Q: The target is the bacterial chaperone DnaJ, possibly just one domain of it: MFKNGTSKTTQIGYVNRNNQKNHGTRGIVGNDHNQVSYKLECMMADCGEVYGSNGTDVFQRKCPTCQGGKPGIGF

The starting binder is a nanobody: QLQLVESGGGLVQAGGSLRLSCTASGSTSLMGWFRQGPGKEREFVAVISWSNGITYYVDSVKGRFTISRDNAKNTLYLQMNSLKSEDTAVYYCAAIRKTEGIRYKYWGKGTRVTVSS

Computed backbone of the complex, before any changes:
Amino acid sequence: MFKNGTSKTTQIGYVNRNNQKNHGTRGIVGNDHNQVSYKLECMMADCGEVYGSNGTDVFQRKCPTCQGGKPGIGF
Amino acid sequence: QLQLVESGGGLVQAGGSLRLSCTASGSTSLMGWFRQGPGKEREFVAVISWSNGITYYVDSVKGRFTISRDNAKNTLYLQMNSLKSEDTAVYYCAAIRKTEGIRYKYWGKGTRVTVSS
């Protein structure tokens, strides 16, 4: 069901600079033109927040719960 | 129920250092520091995972601030070095108890830090 994107940061298993792990996409439209939403998981040990993010945001995405990031989107 | 009490705020010259403390009255899952500068909204500063000590910092404080914990004392610290006038703010301790939801539900009353030039 969840699939890789086309870039390095949108591959399943990618962990970004803020310890957010990408789990891929179901092709649901994100909140930016021509973007799909990706399922991210916060890898902070005691957090584990799961939320959606536009693909272009994945590289530097911050957890909306524990890192002061913007609210997540649907995924 | 969970009480968070900050201390260590004060007046300091630019370039100086301060160490903030926050004592929790019980167990927590994540603890963090937030700050609210004059005329600004409260912003995230840093967080530490209580179980394994992994940290995360806002870019503007990286290399200058160090968040740490003392599990035995239920105490969170923020070591602030190379302070700048833009660090002037009320600093708040905040905590997540993941059995009560993954969000900062508990907040201290804050401790004021003023950085003078």
């Amino acid at each position: 069901m969840f699939k890789n994107g086309t870039s390095k940061t949108t591959q399943i298993g990618y962990v970004n600079r803020n310890n957010q792990k990408n789990h891929g996409t179901r092709g649901i439209v994100g909140n930016d033109h021509n973007q799909v939403s990706y399922k991210l998981e916060c890898m902070m040990a005691d957090c584990g927040e799961v939320y959606g993010s536009n693909g272009t945001d994945v590289f530097q995405r911050k957890c909306p719960t524990c890192q002061g990031g913007k609210p997540g989107i649907g995924f | 129920q969970l009480q968070l009490v900050e201390s260590g705020g004060g007046l300091v010259q630019a370039g100086g250092s301060l160490r903030l403390s926050c004592t929790a009255s019980g167990s927590t899952s994540l603890m963090g520091w937030f700050r609210q500068g004059p005329g600004k909204e409260r912003e995230f500063v840093a967080v530490i995972s209580w179980s394994n000590g992994i940290t995360y910092y806002v870019d503007s404080v990286k290399g200058r601030f160090t968040i740490s914990r003392d599990n035995a004392k239920n105490t969170l610290y923020l070591q602030m070095n190379s302070l700048k006038s833009e660090d002037t703010a009320v600093y708040y301790c905040a905590a997540i108890r993941k059995t009560e939801g993954i969000r900062y539900k508990y907040w201290g009353k804050g401790t004021r830090v003023t950085v003078s030039s």

Where do they meet?

A: All structures and effects on binding here are computed from a model's assessment of the interface, not measured. Numbering runs sequentially along each chain, without an antibody scheme.

The site is mostly loops. Binder S49, W50 and S51 hydrogen-bond to target D46, and binder K98 forms a salt bridge with it. Binder L30 and I102 lie against target C47, while binder Y104 hydrogen-bonds to the backbone of target C66. Binder I54 rests on target M44, and binder F44 and Y56 both meet target Q67.

Q: What does I54->N do in the binder?

A: It ranks better and becomes the running best. Both side chains lie against target M44, so the contacts don't explain the gain. A polar amide may be more comfortable here if the position is partly exposed.

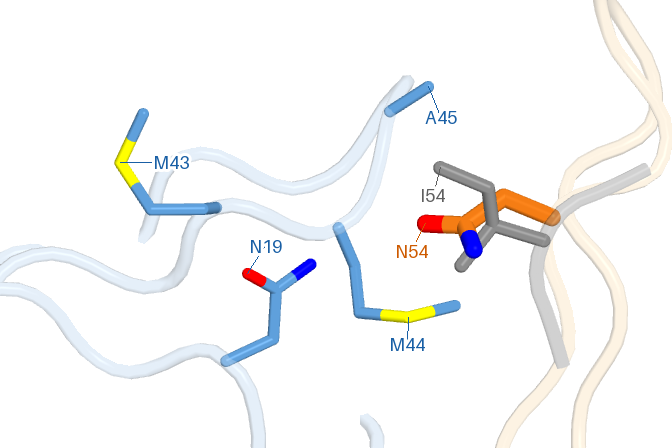
Binder I54->N, with the old side chain gray, the new one orange, and target N19, M43, M44 and A45 blue. Here and below, any dashes link polar atoms that lie close in one sampled model; the description keeps to bonds found in a majority of the models.

Q: And I102->W?

A: Predicted affinity is far lower, so I102 stays. Isoleucine fits against target C47 and T65, whereas the tryptophan mutant cannot be placed reliably. The indole is probably too bulky.

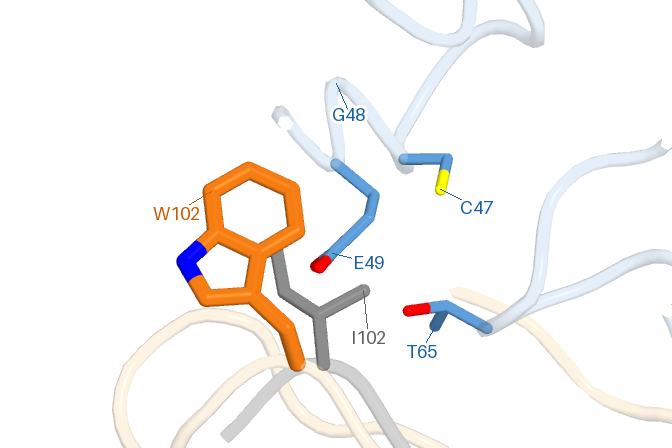
Binder I102->W beside target C47, G48, E49 and T65.

Q: How about V47->L?

A: This mutant is much less likely to bind, by the model. Binder V47 only grazes target M44 and C66, yet leucine leaves no dependable binding pose. Light contact need not mean spare room.

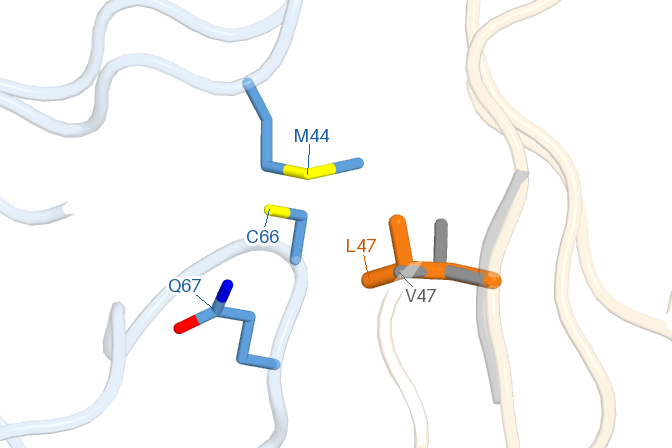
Binder V47->L laid onto the earlier pose, with target M44, C66 and Q67.

Q: What about V47->F?

A: It also ranks far worse, with no convincing arrangement of the complex. Both larger residues may crowd target M44 and C66 or disturb the nanobody itself. Valine stays.

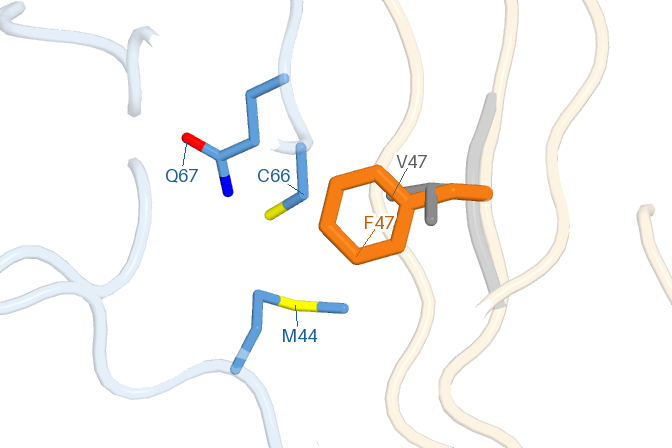
Binder V47->F laid onto the earlier pose, with target M44, C66 and Q67.

Q: What happens with T28->I/N54->M?

A: Predicted binding is improved, and both substitutions are carried forward. Binder position 28 makes no consistent target contact either way. Binder M54 keeps the contact with target M44 and also reaches N19, though binder S49 loses its hydrogen bond to target D46. Methionine's flexible length is a plausible benefit, but this pair doesn't separate the two effects.

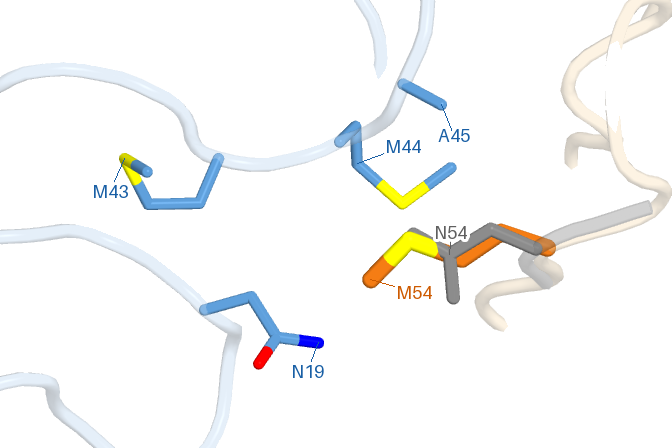
Binder N54->M beside target N19, M43, M44 and A45.

Q: And T55->N?

A: The ranking hardly moves, so T55 remains. Either residue merely brushes target M44, which suggests little is at stake in this polar exchange.

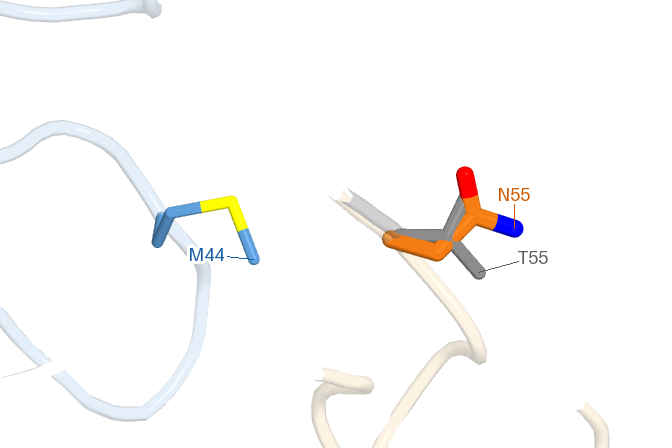
Binder T55->N beside target M44.

Q: What does T99->V do?

A: Predicted binding is essentially unchanged, and the substitution is not kept. Neither residue has a lasting target contact, but the surrounding contacts shift. Binder K98 and R103 gain hydrogen bonds to the backbone of target C47, and R103 also to that of target G48. Meanwhile binder I102 leaves target C47 and T65, and binder F44 leaves target G68. Gains and losses may cancel.

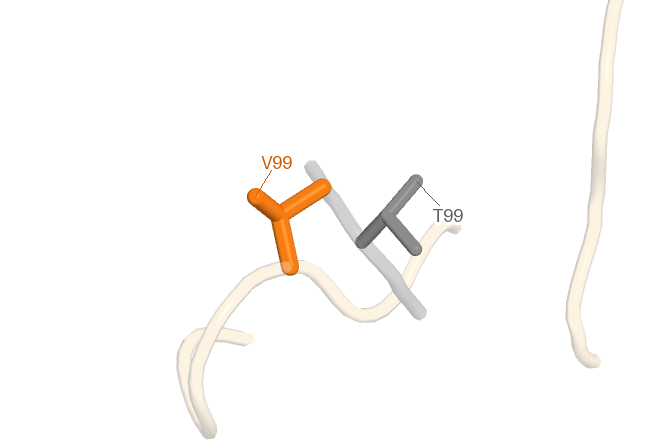
Binder T99->V, with no target residue near enough to draw.

Q: What about V47->F/I102->W together?

A: The pair is expected to hurt greatly, as each does alone, and is dropped. Valine's light touch on target M44 and C66 and isoleucine's fit against target C47 and T65 give way to an uncertain pose. Neither enlargement compensates for the other.

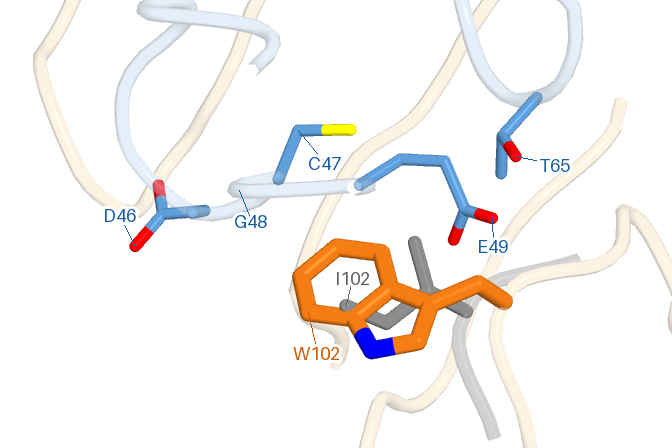
Binder I102->W in the double mutant, laid onto the earlier pose, with target D46, C47, G48, E49 and T65.

Q: How does S51->H fare?

A: Predicted affinity is lower, so serine stays. Binder S51 holds target D46 through both a backbone and a side-chain hydrogen bond. Histidine still bonds to that aspartate, but the backbone bond disappears, as does the one from binder W50. A small residue probably lets this loop sit closely around the carboxylate.

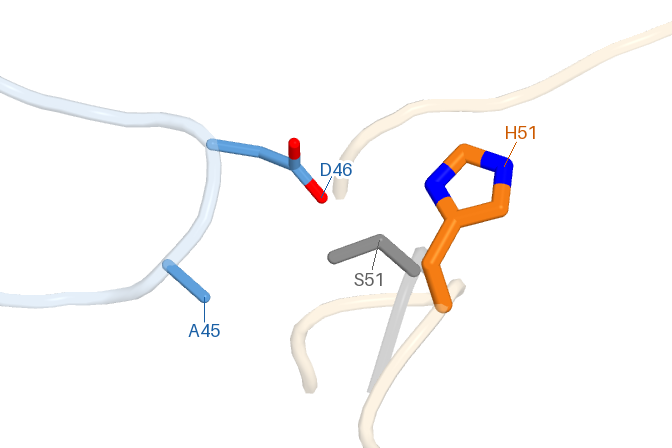
Binder S51->H beside target A45 and D46.

Q: And M54->G/K98->R?

A: This mutant ranks about level with the running best, and neither change is adopted. Glycine gives up target N19 and scarcely reaches M44. Arginine keeps lysine's contact with target D46 and adds hydrogen bonds to the target backbone at D46 and C47. Binder S29 and S49 also engage target D46, while binder I102 trades target C47 for E49. The new bonds may offset the lost packing, but neither substitution is seen alone.

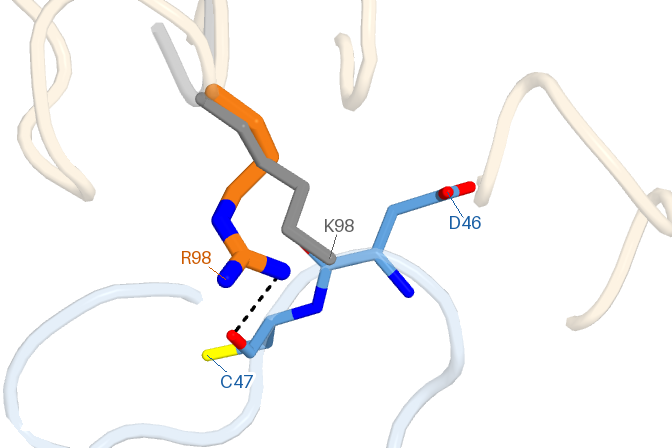
Binder K98->R beside target D46 and C47.

Q: What does S49->G do?

A: Predicted binding is sharply reduced. In the running best, binder S49 nestles against target A45 and hydrogen-bonds to its backbone. With glycine, the model finds no trustworthy pose, perhaps because the hydroxyl is gone and the backbone is looser. Serine is retained.

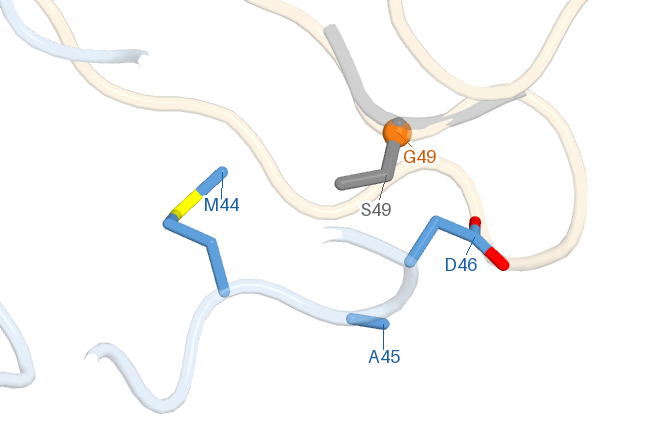
Binder S49->G beside target M44, A45 and D46.

Q: How about M54->L?

A: It ranks worse, so methionine stays. Leucine still meets target M44 but no longer N19. Since asparagine also outranks isoleucine here, hydrophobicity alone seems insufficient, and shape and reach probably matter.

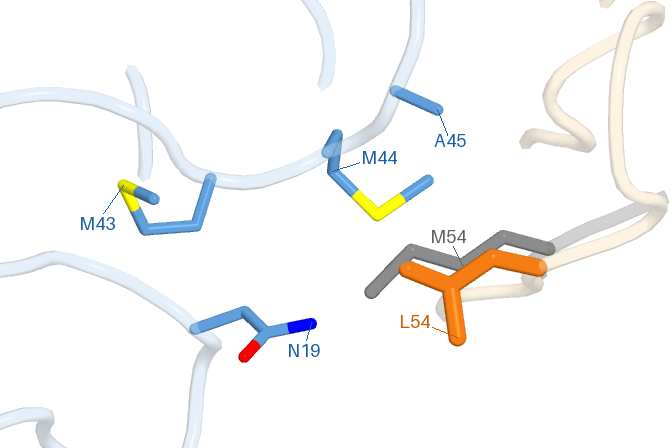
Binder M54->L beside target N19, M43, M44 and A45.

Q: And S49->W?

A: By the model, binding is far less likely, and the mutant is set aside. Serine's close fit to target A45 is replaced by no reliable pose at all. Tryptophan presumably overfills the space.

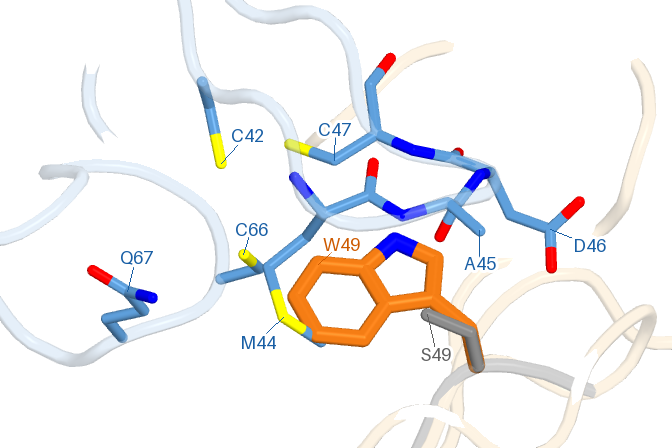
Binder S49->W laid onto the earlier pose, with target residues including M44, A45, D46 and C66.

Q: What comes of N52->S/I102->V?

A: The pair is expected to hurt, so neither is kept. Binder N52 skims target A45, and serine skims D46 as well. Valine meets target C47 and T65 just as isoleucine does, and binder S49 regains its bond to target D46. These contacts don't explain the decline. Valine might fill its space less well, but either substitution could be responsible.

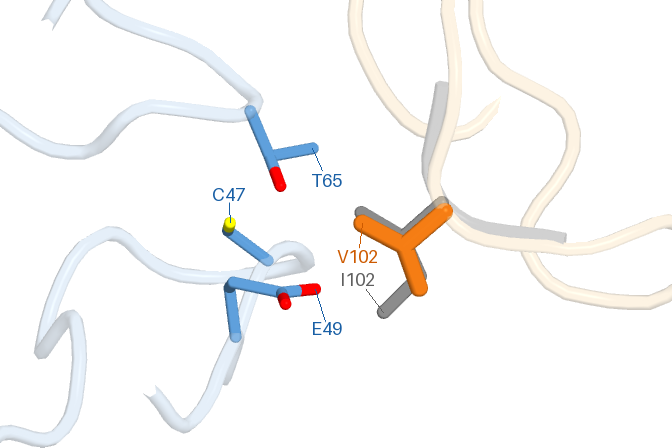
Binder I102->V beside target C47, E49 and T65.

Q: What about S49->F?

A: Predicted affinity is much lower, leaving serine in place. The ring exchanges serine's hold on target A45 for contact with target M44, D46 and C66, and binder Y104 gains a hydrogen bond and packing at target T65. However, binder W50 and S51 lose their backbone bonds to target D46, and binder L30 loses target C47. The ring seems to pry the loop away, at a cost the new contacts cannot repay.

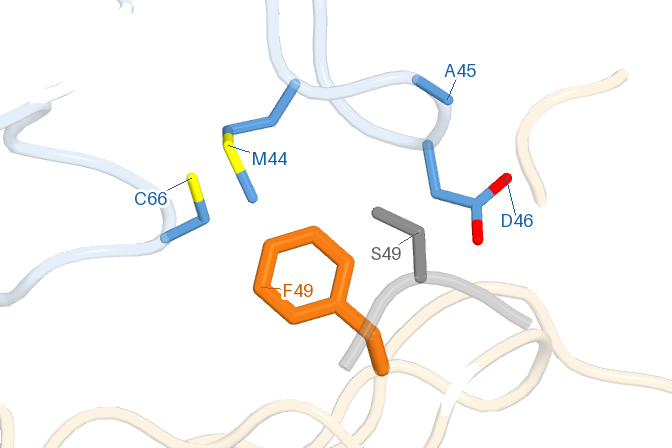
Binder S49->F beside target M44, A45, D46 and C66.

Q: And I102->L?

A: This mutant is more likely to bind, by the model, and becomes the running best. Leucine keeps target C47 and T65 and adds E49. Binder I96 also settles against target C66, and binder K98 bonds to the backbone of target C47. Leucine is the same size as isoleucine, so branching farther from the backbone probably gives the better fit.

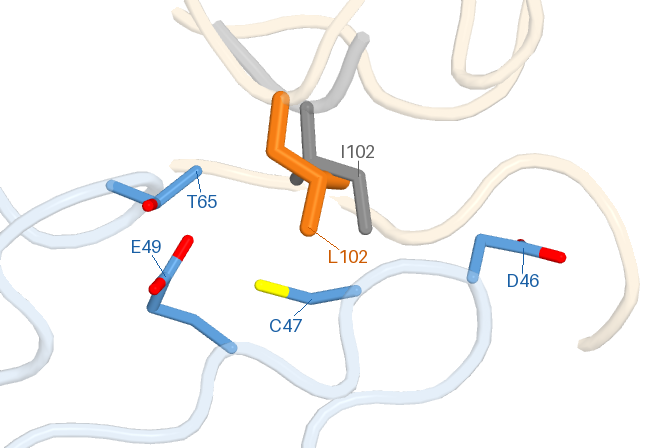
Binder I102->L beside target D46, C47, E49 and T65.

Q: What does Y104->L do?

A: It ranks far worse, so tyrosine stays. Binder Y104 lies against target C66 and hydrogen-bonds to its backbone, while leucine, shorter and lacking a hydroxyl, keeps no regular contact. Elsewhere, binder Y56 loses its bond to target N18, binder M54 leaves target N19, and binder S49 switches its bond from target A45 to D46. New packing by binder F44 and I96 apparently cannot compensate.

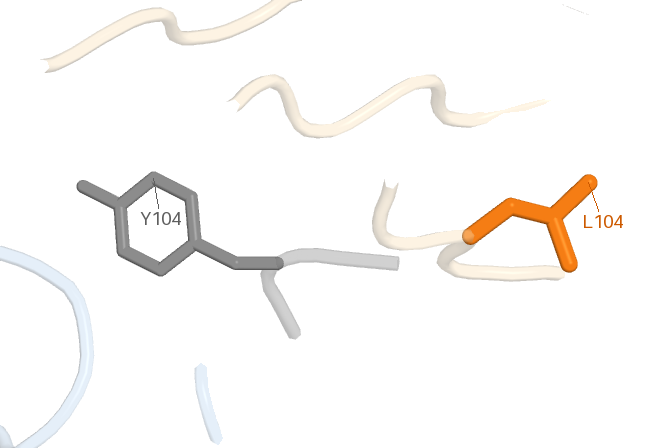
Binder Y104->L, with the old binder laid onto the new pose and no target residue near enough to draw.

Q: Which design is best overall?

A: The one carrying T28->I/I54->M/I102->L. It ranks far better than the start, and its predicted interface is moderately confident: QLQLVESGGGLVQAGGSLRLSCTASGSISLMGWFRQGPGKEREFVAVISWSNGMTYYVDSVKGRFTISRDNAKNTLYLQMNSLKSEDTAVYYCAAIRKTEGLRYKYWGKGTRVTVSS

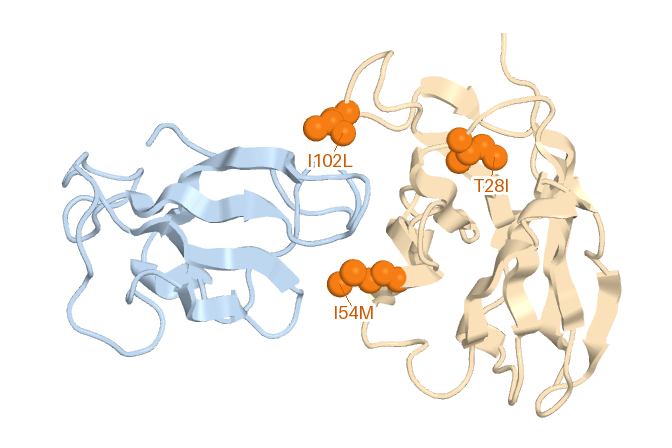
The whole final complex, with the target pale blue, the binder pale orange, and the side chains changed from the start as orange spheres.

Q: What does this target want from a binder?

A: The predictions favor small polar residues around target A45 and D46. That means serine at binder positions 49 and 51, with the backbone bonds from binder W50 and S51 intact. They favor tyrosine at binder 104 for target C66, leucine at binder 102 against target C47, E49 and T65, and methionine at binder 54 spanning target N19 and M44.

In the final model, binder K98 bonds to the backbone of target C47, binder Y56 bonds to target N18, and binder D59 forms a salt bridge with target R17. Binder L30, F44, V47 and I96 supply further packing.

The predictions argue against enlarging binder V47 or S51, putting glycine or an aromatic ring at 49, or placing tryptophan at 102 or leucine at 54 or 104. Added contact seems most useful when it leaves the target's loops held by their existing backbone hydrogen bonds.